# Shaping a minibinder for holo-[acyl-carrier-protein] synthase

Our target is holo-[acyl-carrier-protein] synthase from Saprospiraceae, an enzyme that attaches the phosphopantetheine arm to acyl carrier protein. The site is mostly helical, with an adjoining loop, and mixes hydrophobic side chains with charged ones.

Here is the target: MIVGLGIDIVDIERIKSKLENNQKLKEHIFSKSEINYCEKQRNKMEHYAARFAAKEALLKALGSGLNSEIKLNESEIVNEKSGKPLFNFMNESKKIIESGNYKILVSLSHTKNTACAVVILTN

And here is our starting binder, 67 residues long: DNDIEVIYVDDGDEDSPLVLVFIIEPVDGGYRLNARLLDRDSDIPGLLFRETVASRAEAREVIREFI

The predicted pose of the binder on its target:
């Protein structure tokens, strides 16, 4: 049963200006693994923007309560060998999300200017 | 004394939808600083970090060093 749905759209240039001017902010939004992955990409800001959109979509899908307790850098997008994106959680945020007993589906897409993500929570 | 203080930090980029929000609230033994990222295109501020400090001045120093 679908119990949550979230979508987010991100202007890549606007997030680029924030991330380039504040390394501490980048490290509080993204996990170390996400930063390592994005920094290896030719179009790194597209990858950062897509991951940011995914986290925003997740918060929307969770709704009030849990979304206020999940740290942005304790949620991360990882890719299966197929390229399929999945959420992974760490530390206290992992414990919090597991208490909800969700299956989490995510899809990402972008153009050169815009990134978006959709999150569906099922139980 | 017992007031919840909310500080919005906008870096002057009027095209940016992202705003830092810092909330300082009294708790037992000090103050809790919540740092959140508000996307103006979204209603839900994401949690960046949470820290307990001894005073409002210490909270403001943490904010100053972050921005």
């Amino acid at each position: 049963m679908i119990v949550g749905l979230g979508i987010d759209i991100v202007d890549i240039e606007r997030i680029k200006s924030k991330l380039e001017n504040n390394q501490k902010l980048k490290e509080h939004i993204f996990s170390k693994s996400e930063i390592n992955y994005c920094e290896k990409q030719r179009n790194k800001m597209e990858h950062y923007a897509a991951r940011f959109a995914a986290k925003e979509a997740l918060l929307k899908a969770l709704g009030s309560g849990l979304n206020s307790e999940i740290k942005l850098n304790e949620s991360e997008i990882v890719n299966e060998k197929s390229g399929k994106p999945l959420f992974n959680f760490m530390n206290e945020s992992k414990k919090i999300i597991e208490s909800g007993n969700y299956k989490i589906l995510v899809s990402l897409s972008h153009t050169k200017n815009t990134a978006c993500a959709v999150v569906i929570l099922t139980n | 004394d017992n007031d919840i203080e909310v500080i919005y930090v906008d870096d002057g980029d009027e095209d940016s939808p992202l705003v830092l929000v810092f909330i300082i609230e009294p708790v037992d033994g000090g103050y809790r600083l919540n740092a959140r990222l508000l996307d103006r295109d979204s209603d839900i501020p994401g949690l960046l970090f949470r820290e307990t400090v001894a005073s409002r001045a210490e909270a403001r120093e943490v904010i100053r060093e972050f921005i």

At the outset, an acidic binder loop faces target Arg14 and Lys18. The binder's strands cover target Leu25, Phe52 and Leu59 and run alongside the loop from Asn67 to Lys71, while its helix meets target Lys24 and His28.

All the structures and binding effects we discuss are computed, and none has been tested experimentally. Each round starts from the best design so far, which we call the working design.

## Round 1

We begin with Phe49→Leu + Arg50→Ser + Glu65→Tyr + Phe66→Tyr, and predicted affinity is far lower. The original phenylalanines rest against target His28, Arg50 pairs with target Glu69, and Glu65 has a backbone hydrogen bond with target Lys24. The variant cannot be placed reliably on the target, so we cannot tell which change matters.

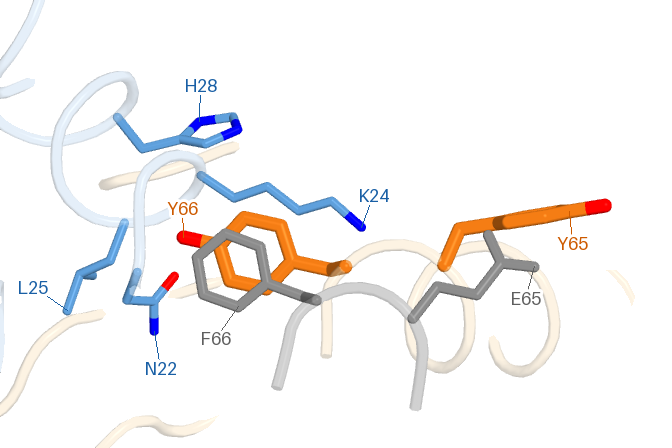
Phe66→Tyr + Glu65→Tyr near target Lys24 and His28, with old side chains gray, new ones orange and target residues blue. Only one of the repeated predictions is pictured each time, with dashes for its possible hydrogen bonds; the text counts only contacts that most of the models share.

## Round 2

Arg36→Lys + Leu37→Phe + Leu47→Val + Phe49→Met comes out far behind in the prediction. These strand positions originally meet target Ser68, Phe52, Lys71 and His28, respectively. Each change keeps its charge or hydrophobic character, yet no dependable binding arrangement emerges, suggesting that shape matters too.

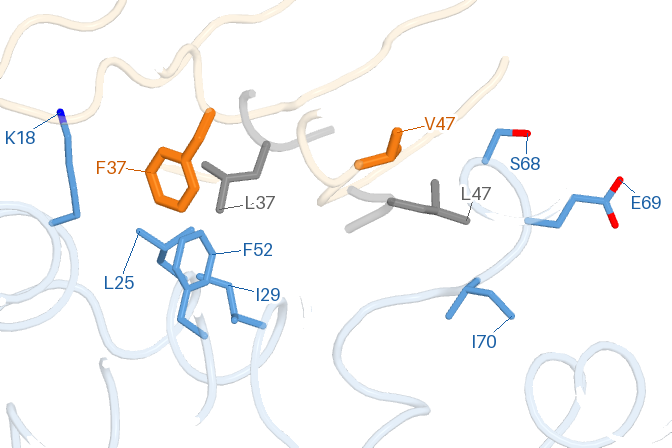
Leu37→Phe + Leu47→Val among target Ile29, Phe52 and Ile70.

## Round 3

Asn34→Thr + Ser42→Thr is expected to help, and both changes enter the working design. Binder position 34, on the third strand, has no lasting target contact either way. In a binder loop, Ser42 only grazes target Lys60, whereas threonine settles against it. The extra methyl group may explain the gain, though neither change is tested alone.

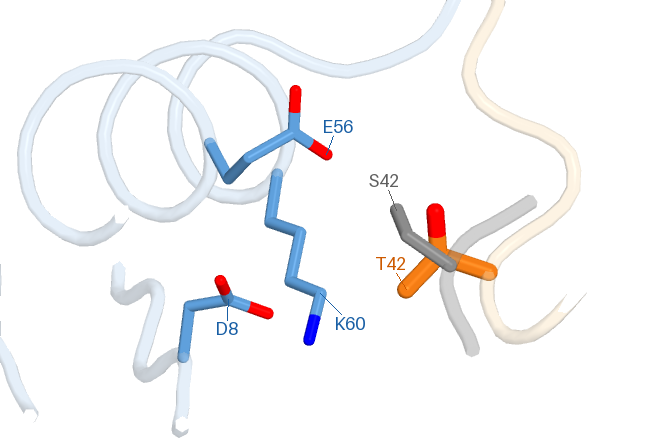
Ser42→Thr beside target Asp8, Glu56 and Lys60.

## Round 4

With Asp11→Lys + Asp39→Asn + Leu47→Phe + Leu48→Ala, we expect a much weaker binder. Its position on the target is uncertain, so we reason from the old contacts. Lysine would put a positive charge where Asp11 pairs with target Lys18, and alanine would remove most of the side chain covering target Leu25 and His28.

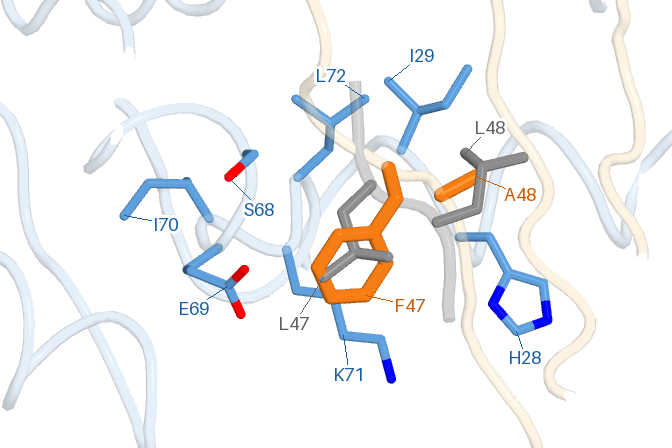
Leu47→Phe + Leu48→Ala near target His28, Lys71 and Leu72.

## Round 5

Leu47→Glu, on its own, is expected to hurt badly. On the binder's fourth strand, leucine lies across target Glu69, Ile70 and Lys71. Glutamate keeps the backbone hydrogen bond to target Leu72 but loses that packing, and binder Arg50 loses its salt bridge to target Glu69. Backbone pairing apparently needs support from the side chain.

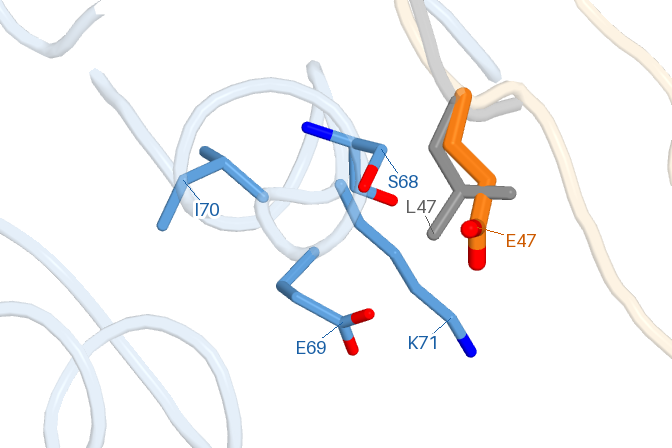
Leu47→Glu alongside target Glu69, Ile70 and Lys71.

## Round 6

Asp41→Glu leaves predicted affinity about the same, so we keep aspartate. The longer side chain gives up a salt bridge from this binder loop to target Arg14, which suggests that this particular pairing contributes little.

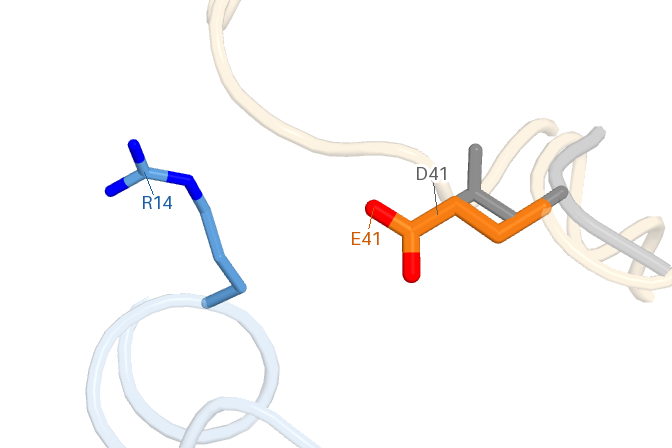
Asp41→Glu near target Arg14.

## Round 7

Arg36→Ile comes out roughly level in the prediction and is not carried forward. Arginine reaches from the third strand to hydrogen-bond with the backbone of target Ser68; isoleucine finds no steady partner. Either that bond is dispensable, or new contacts from binder Ser16 and Leu18 compensate.

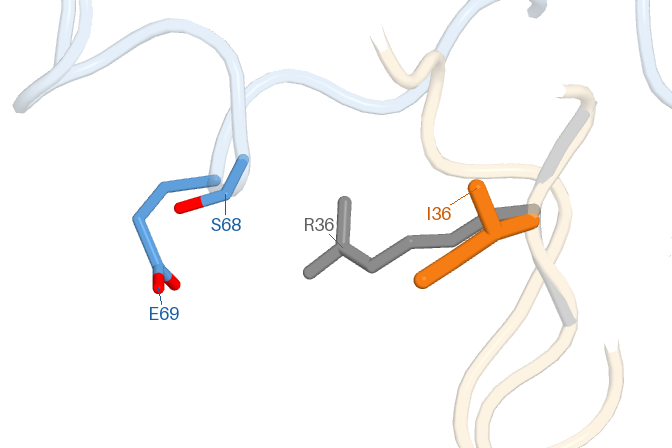
Arg36→Ile beside target Ser68 and Glu69.

## Round 8

Now take Ser16→Asp: predicted affinity is higher, and the change joins the working design. Serine in this binder loop only brushes target Arg14 and Lys18. Aspartate rests against the former and forms a salt bridge with the latter. Matching this positive patch plausibly outweighs the lost hydrogen bond between binder Asp13 and target Ser17.

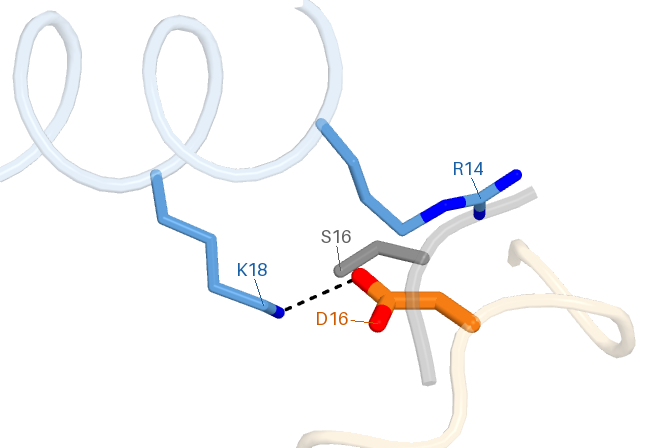
Ser16→Asp with target Arg14 and Lys18.

## Round 9

Leu18→Gln + Thr42→Tyr is expected to give a much weaker binder. On the second strand, glutamine still touches target Lys18 but lacks leucine's backbone hydrogen bond to it and its packing against target Phe52. Tyrosine loses threonine's contact with target Lys60. A polar amide probably suits the phenyl ring poorly, though either change could be responsible.

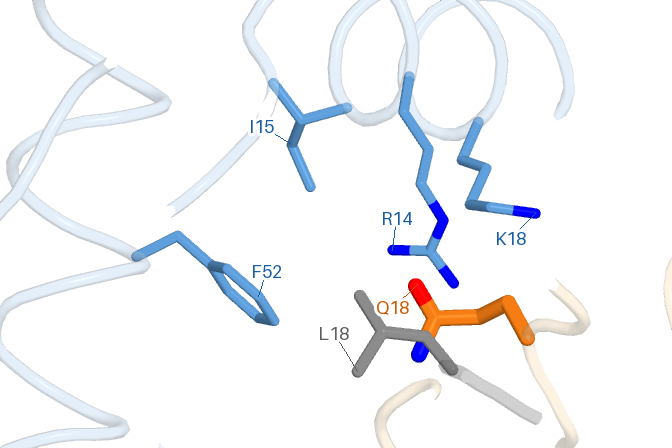
Leu18→Gln among target Ile15, Lys18 and Phe52.

## Round 10

For Arg36→Ala + Phe66→Tyr, predicted affinity is lower. Alanine lets go of target Ser68, while tyrosine on the binder's helix keeps phenylalanine's packing and adds a hydrogen bond to target His28. Contacts with target Ile29, Lys60 and Asn67 are lost elsewhere, so the added bond may not cover the cost.

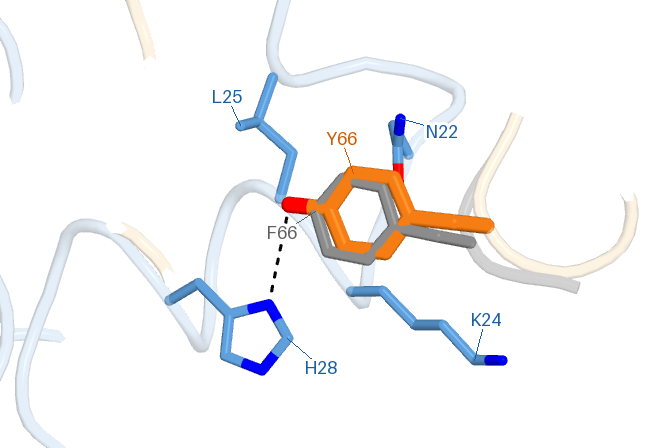
Phe66→Tyr beside target Lys24, Leu25 and His28.

## Round 11

Asp15→Glu + Thr42→Ile + Leu48→Tyr + Arg50→Asn lands far behind in the prediction. Tyrosine extends leucine's reach to target Ile29 and Leu72, and isoleucine trades target Lys60 for Phe52 and Glu56. But the binder shifts, losing salt bridges from its positions 16 and 50 and the contact between its Leu18 and target Phe52. Local gains seem to come at the expense of overall fit.

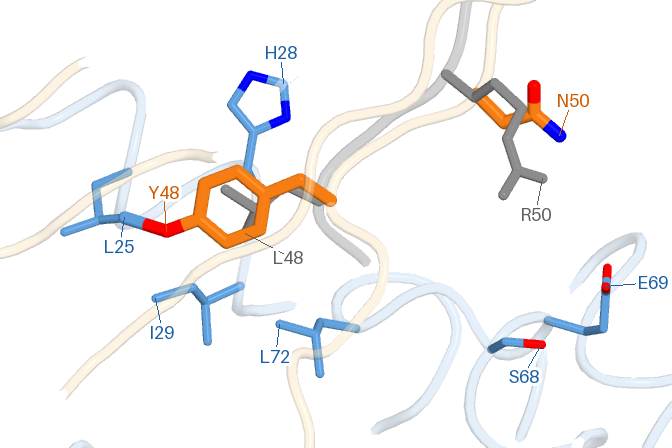
Leu48→Tyr + Arg50→Asn near target His28, Ile29, Glu69 and Leu72.

## Round 12

Leu47→Phe + Leu48→Phe is expected to hurt substantially. Both fourth-strand rings touch more of the target than the leucines do, adding Ser68 and Ile29, for example. Meanwhile, binder Arg36 leaves target Ser68 and binder Leu18 repacks. These contacts do not readily explain so large a drop.

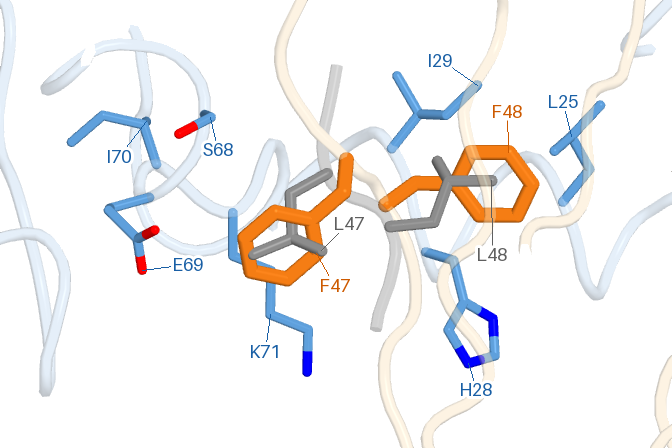
Leu47→Phe + Leu48→Phe with target Leu25, Ile29, Ser68 and Lys71.

## Round 13

Next is Leu37→Met + Ile44→Met + Leu47→Tyr + Leu48→Phe, where predicted affinity is much lower. Binder positions 37, 47 and 48 retain their partners, but Met44 loses isoleucine's snug fit against target Leu59 and Lys60. That loss may contribute, as may the aromatic bulk on the same strand.

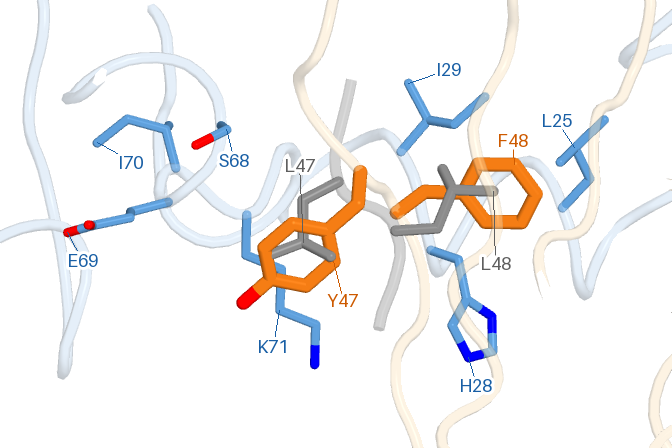
Leu47→Tyr + Leu48→Phe near target His28, Ile29 and Ile70.

## Round 14

Arg36→Phe + Ile44→Val + Pro45→Asp + Ile67→Val comes out behind in the prediction. Both valines preserve the earlier contacts. Phenylalanine touches target Ser68 without arginine's hydrogen bond, and aspartate gives up proline's packing against target Asn67 and Ser68. A looser hold on that loop is one possible cause.

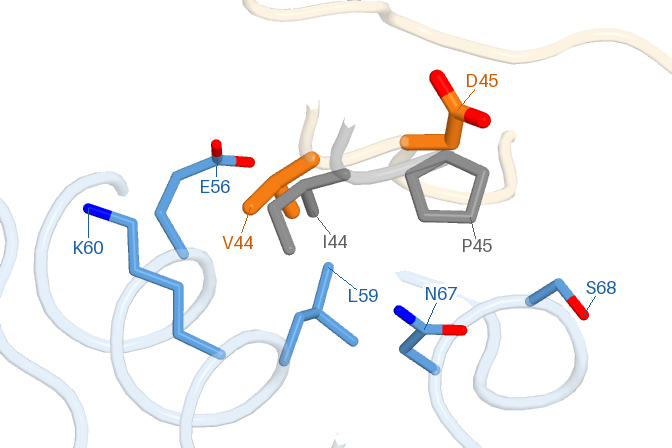
Ile44→Val + Pro45→Asp beside target Leu59, Lys60, Asn67 and Ser68.

## Round 15

With Leu20→Tyr alone, the design is expected to be a far weaker binder. On the second strand, tyrosine presses against target Leu25, which leucine hardly reaches. However, binder Asp16 loses its salt bridge, and binder Leu18 loses its backbone hydrogen bond and its contact with target Phe52. Here the ring appears to unsettle its neighbors.

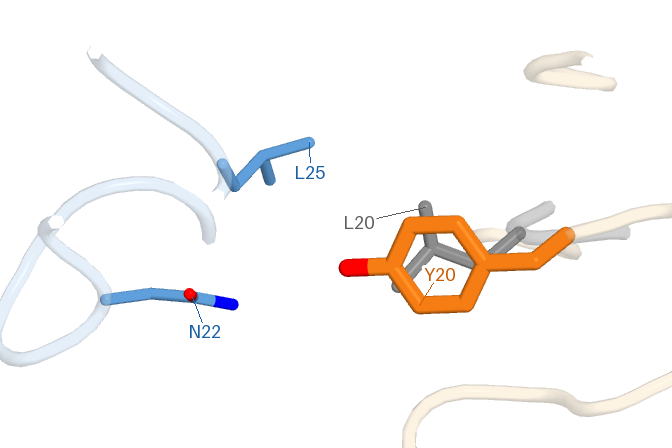
Leu20→Tyr near target Asn22 and Leu25.

## Round 16

Asp10→Gln + Leu20→Tyr + Gly46→Met + Ile67→Met comes out ahead in the prediction, and all four enter the working design. Where glycine offers no side chain, Met46 reaches from the fourth strand to target Phe52, Glu56, Leu59 and Leu72. Binder Tyr20 now lies against target Lys18 and Leu25 and hydrogen-bonds to Asn22. Binder positions 10 and 67 still make little or no contact.

Notice that this is the same tyrosine we just rejected. Methionine filling a largely hydrophobic space may allow it to fit, but no variant isolates that effect.

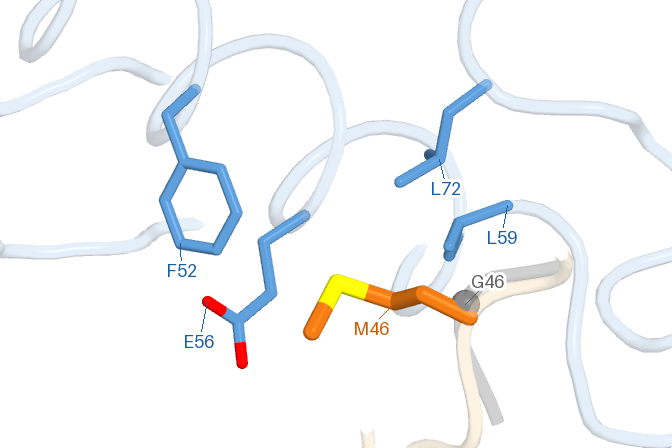
Gly46→Met among target Phe52, Glu56, Leu59 and Leu72.

## Round 17

After Asp13→Tyr + Asp39→Arg + Leu47→Tyr + Arg50→Lys, predicted affinity is far lower. Binder Asp39 sits near the like charges of target Asp8 and Glu56, and arginine instead forms a salt bridge with Asp8. Yet binder positions 13 and 50 lose their bridges to target Arg14 and Glu69, and binder Leu18 leaves target Phe52. Any benefit from reversing the charge seems overwhelmed.

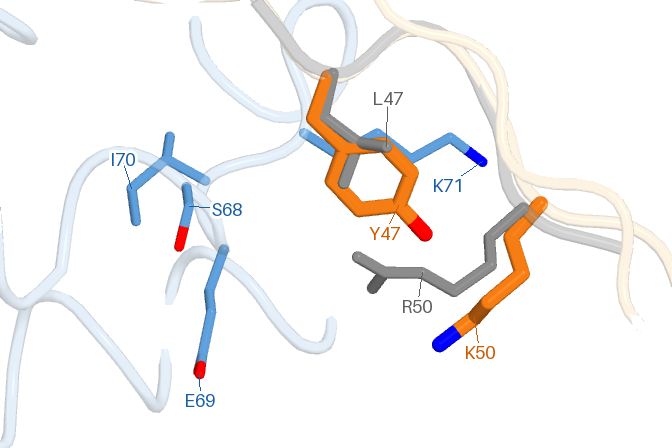
Leu47→Tyr + Arg50→Lys alongside target Glu69, Ile70 and Lys71.

## Round 18

Ile44→Trp + Pro45→His is expected to hurt greatly. Tryptophan abandons target Leu59 and Lys60 for Phe52 and a hydrogen bond to Asp8, while histidine only skims target Glu56. The whole binder moves, perhaps because this end of its fourth strand cannot accommodate the larger rings.

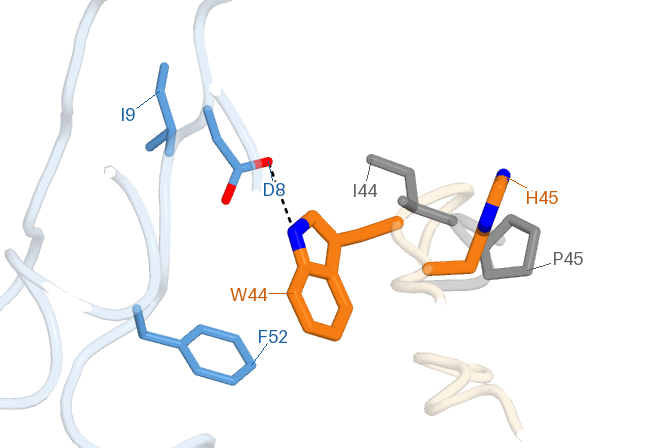
Ile44→Trp + Pro45→His near target Asp8, Ile9 and Phe52, with the old binder superimposed on the new pose.

## What this target wants from a binder

The best design overall comes from round 16, with predicted affinity far above the start. It carries Asp10→Gln + Ser16→Asp + Leu20→Tyr + Asn34→Thr + Ser42→Thr + Gly46→Met + Ile67→Met.

Here is its sequence: DNDIEVIYVQDGDEDDPLVYVFIIEPVDGGYRLTARLLDRDTDIPMLLFRETVASRAEAREVIREFM

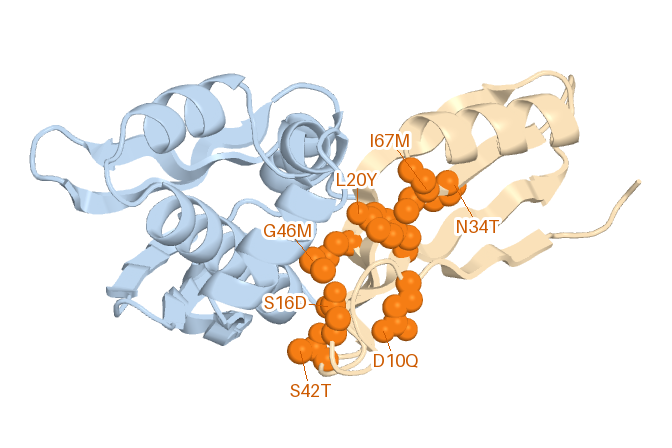
The final complex, with the target pale blue, the binder pale orange and side chains that differ from the start as orange spheres.

The predictions favor an aliphatic center on the binder: Leu18, Leu37 and Met46 against target Phe52, Ile44 against target Leu59, and Leu48 against target Leu25. Binder Leu47 covers the target's loop while pairing its backbone with target Leu72. The binder's Phe49 and Phe66 supply rings beside target His28.

Around that center, they favor complementary polar groups: binder Asp11, Asp13 and Asp16 facing target Arg14 and Lys18, binder Arg50 facing target Glu69, and a compact binder Thr42 by target Glu56 and Lys60. Binder Tyr20 is favored only in combination with its accompanying changes.

They disfavor a negative charge at binder position 47 and, judging from combined changes, aromatic bulk at 44, 47 or 48 and a polar residue at 18. Above all, the predictions favor added contacts that leave the central packing in place.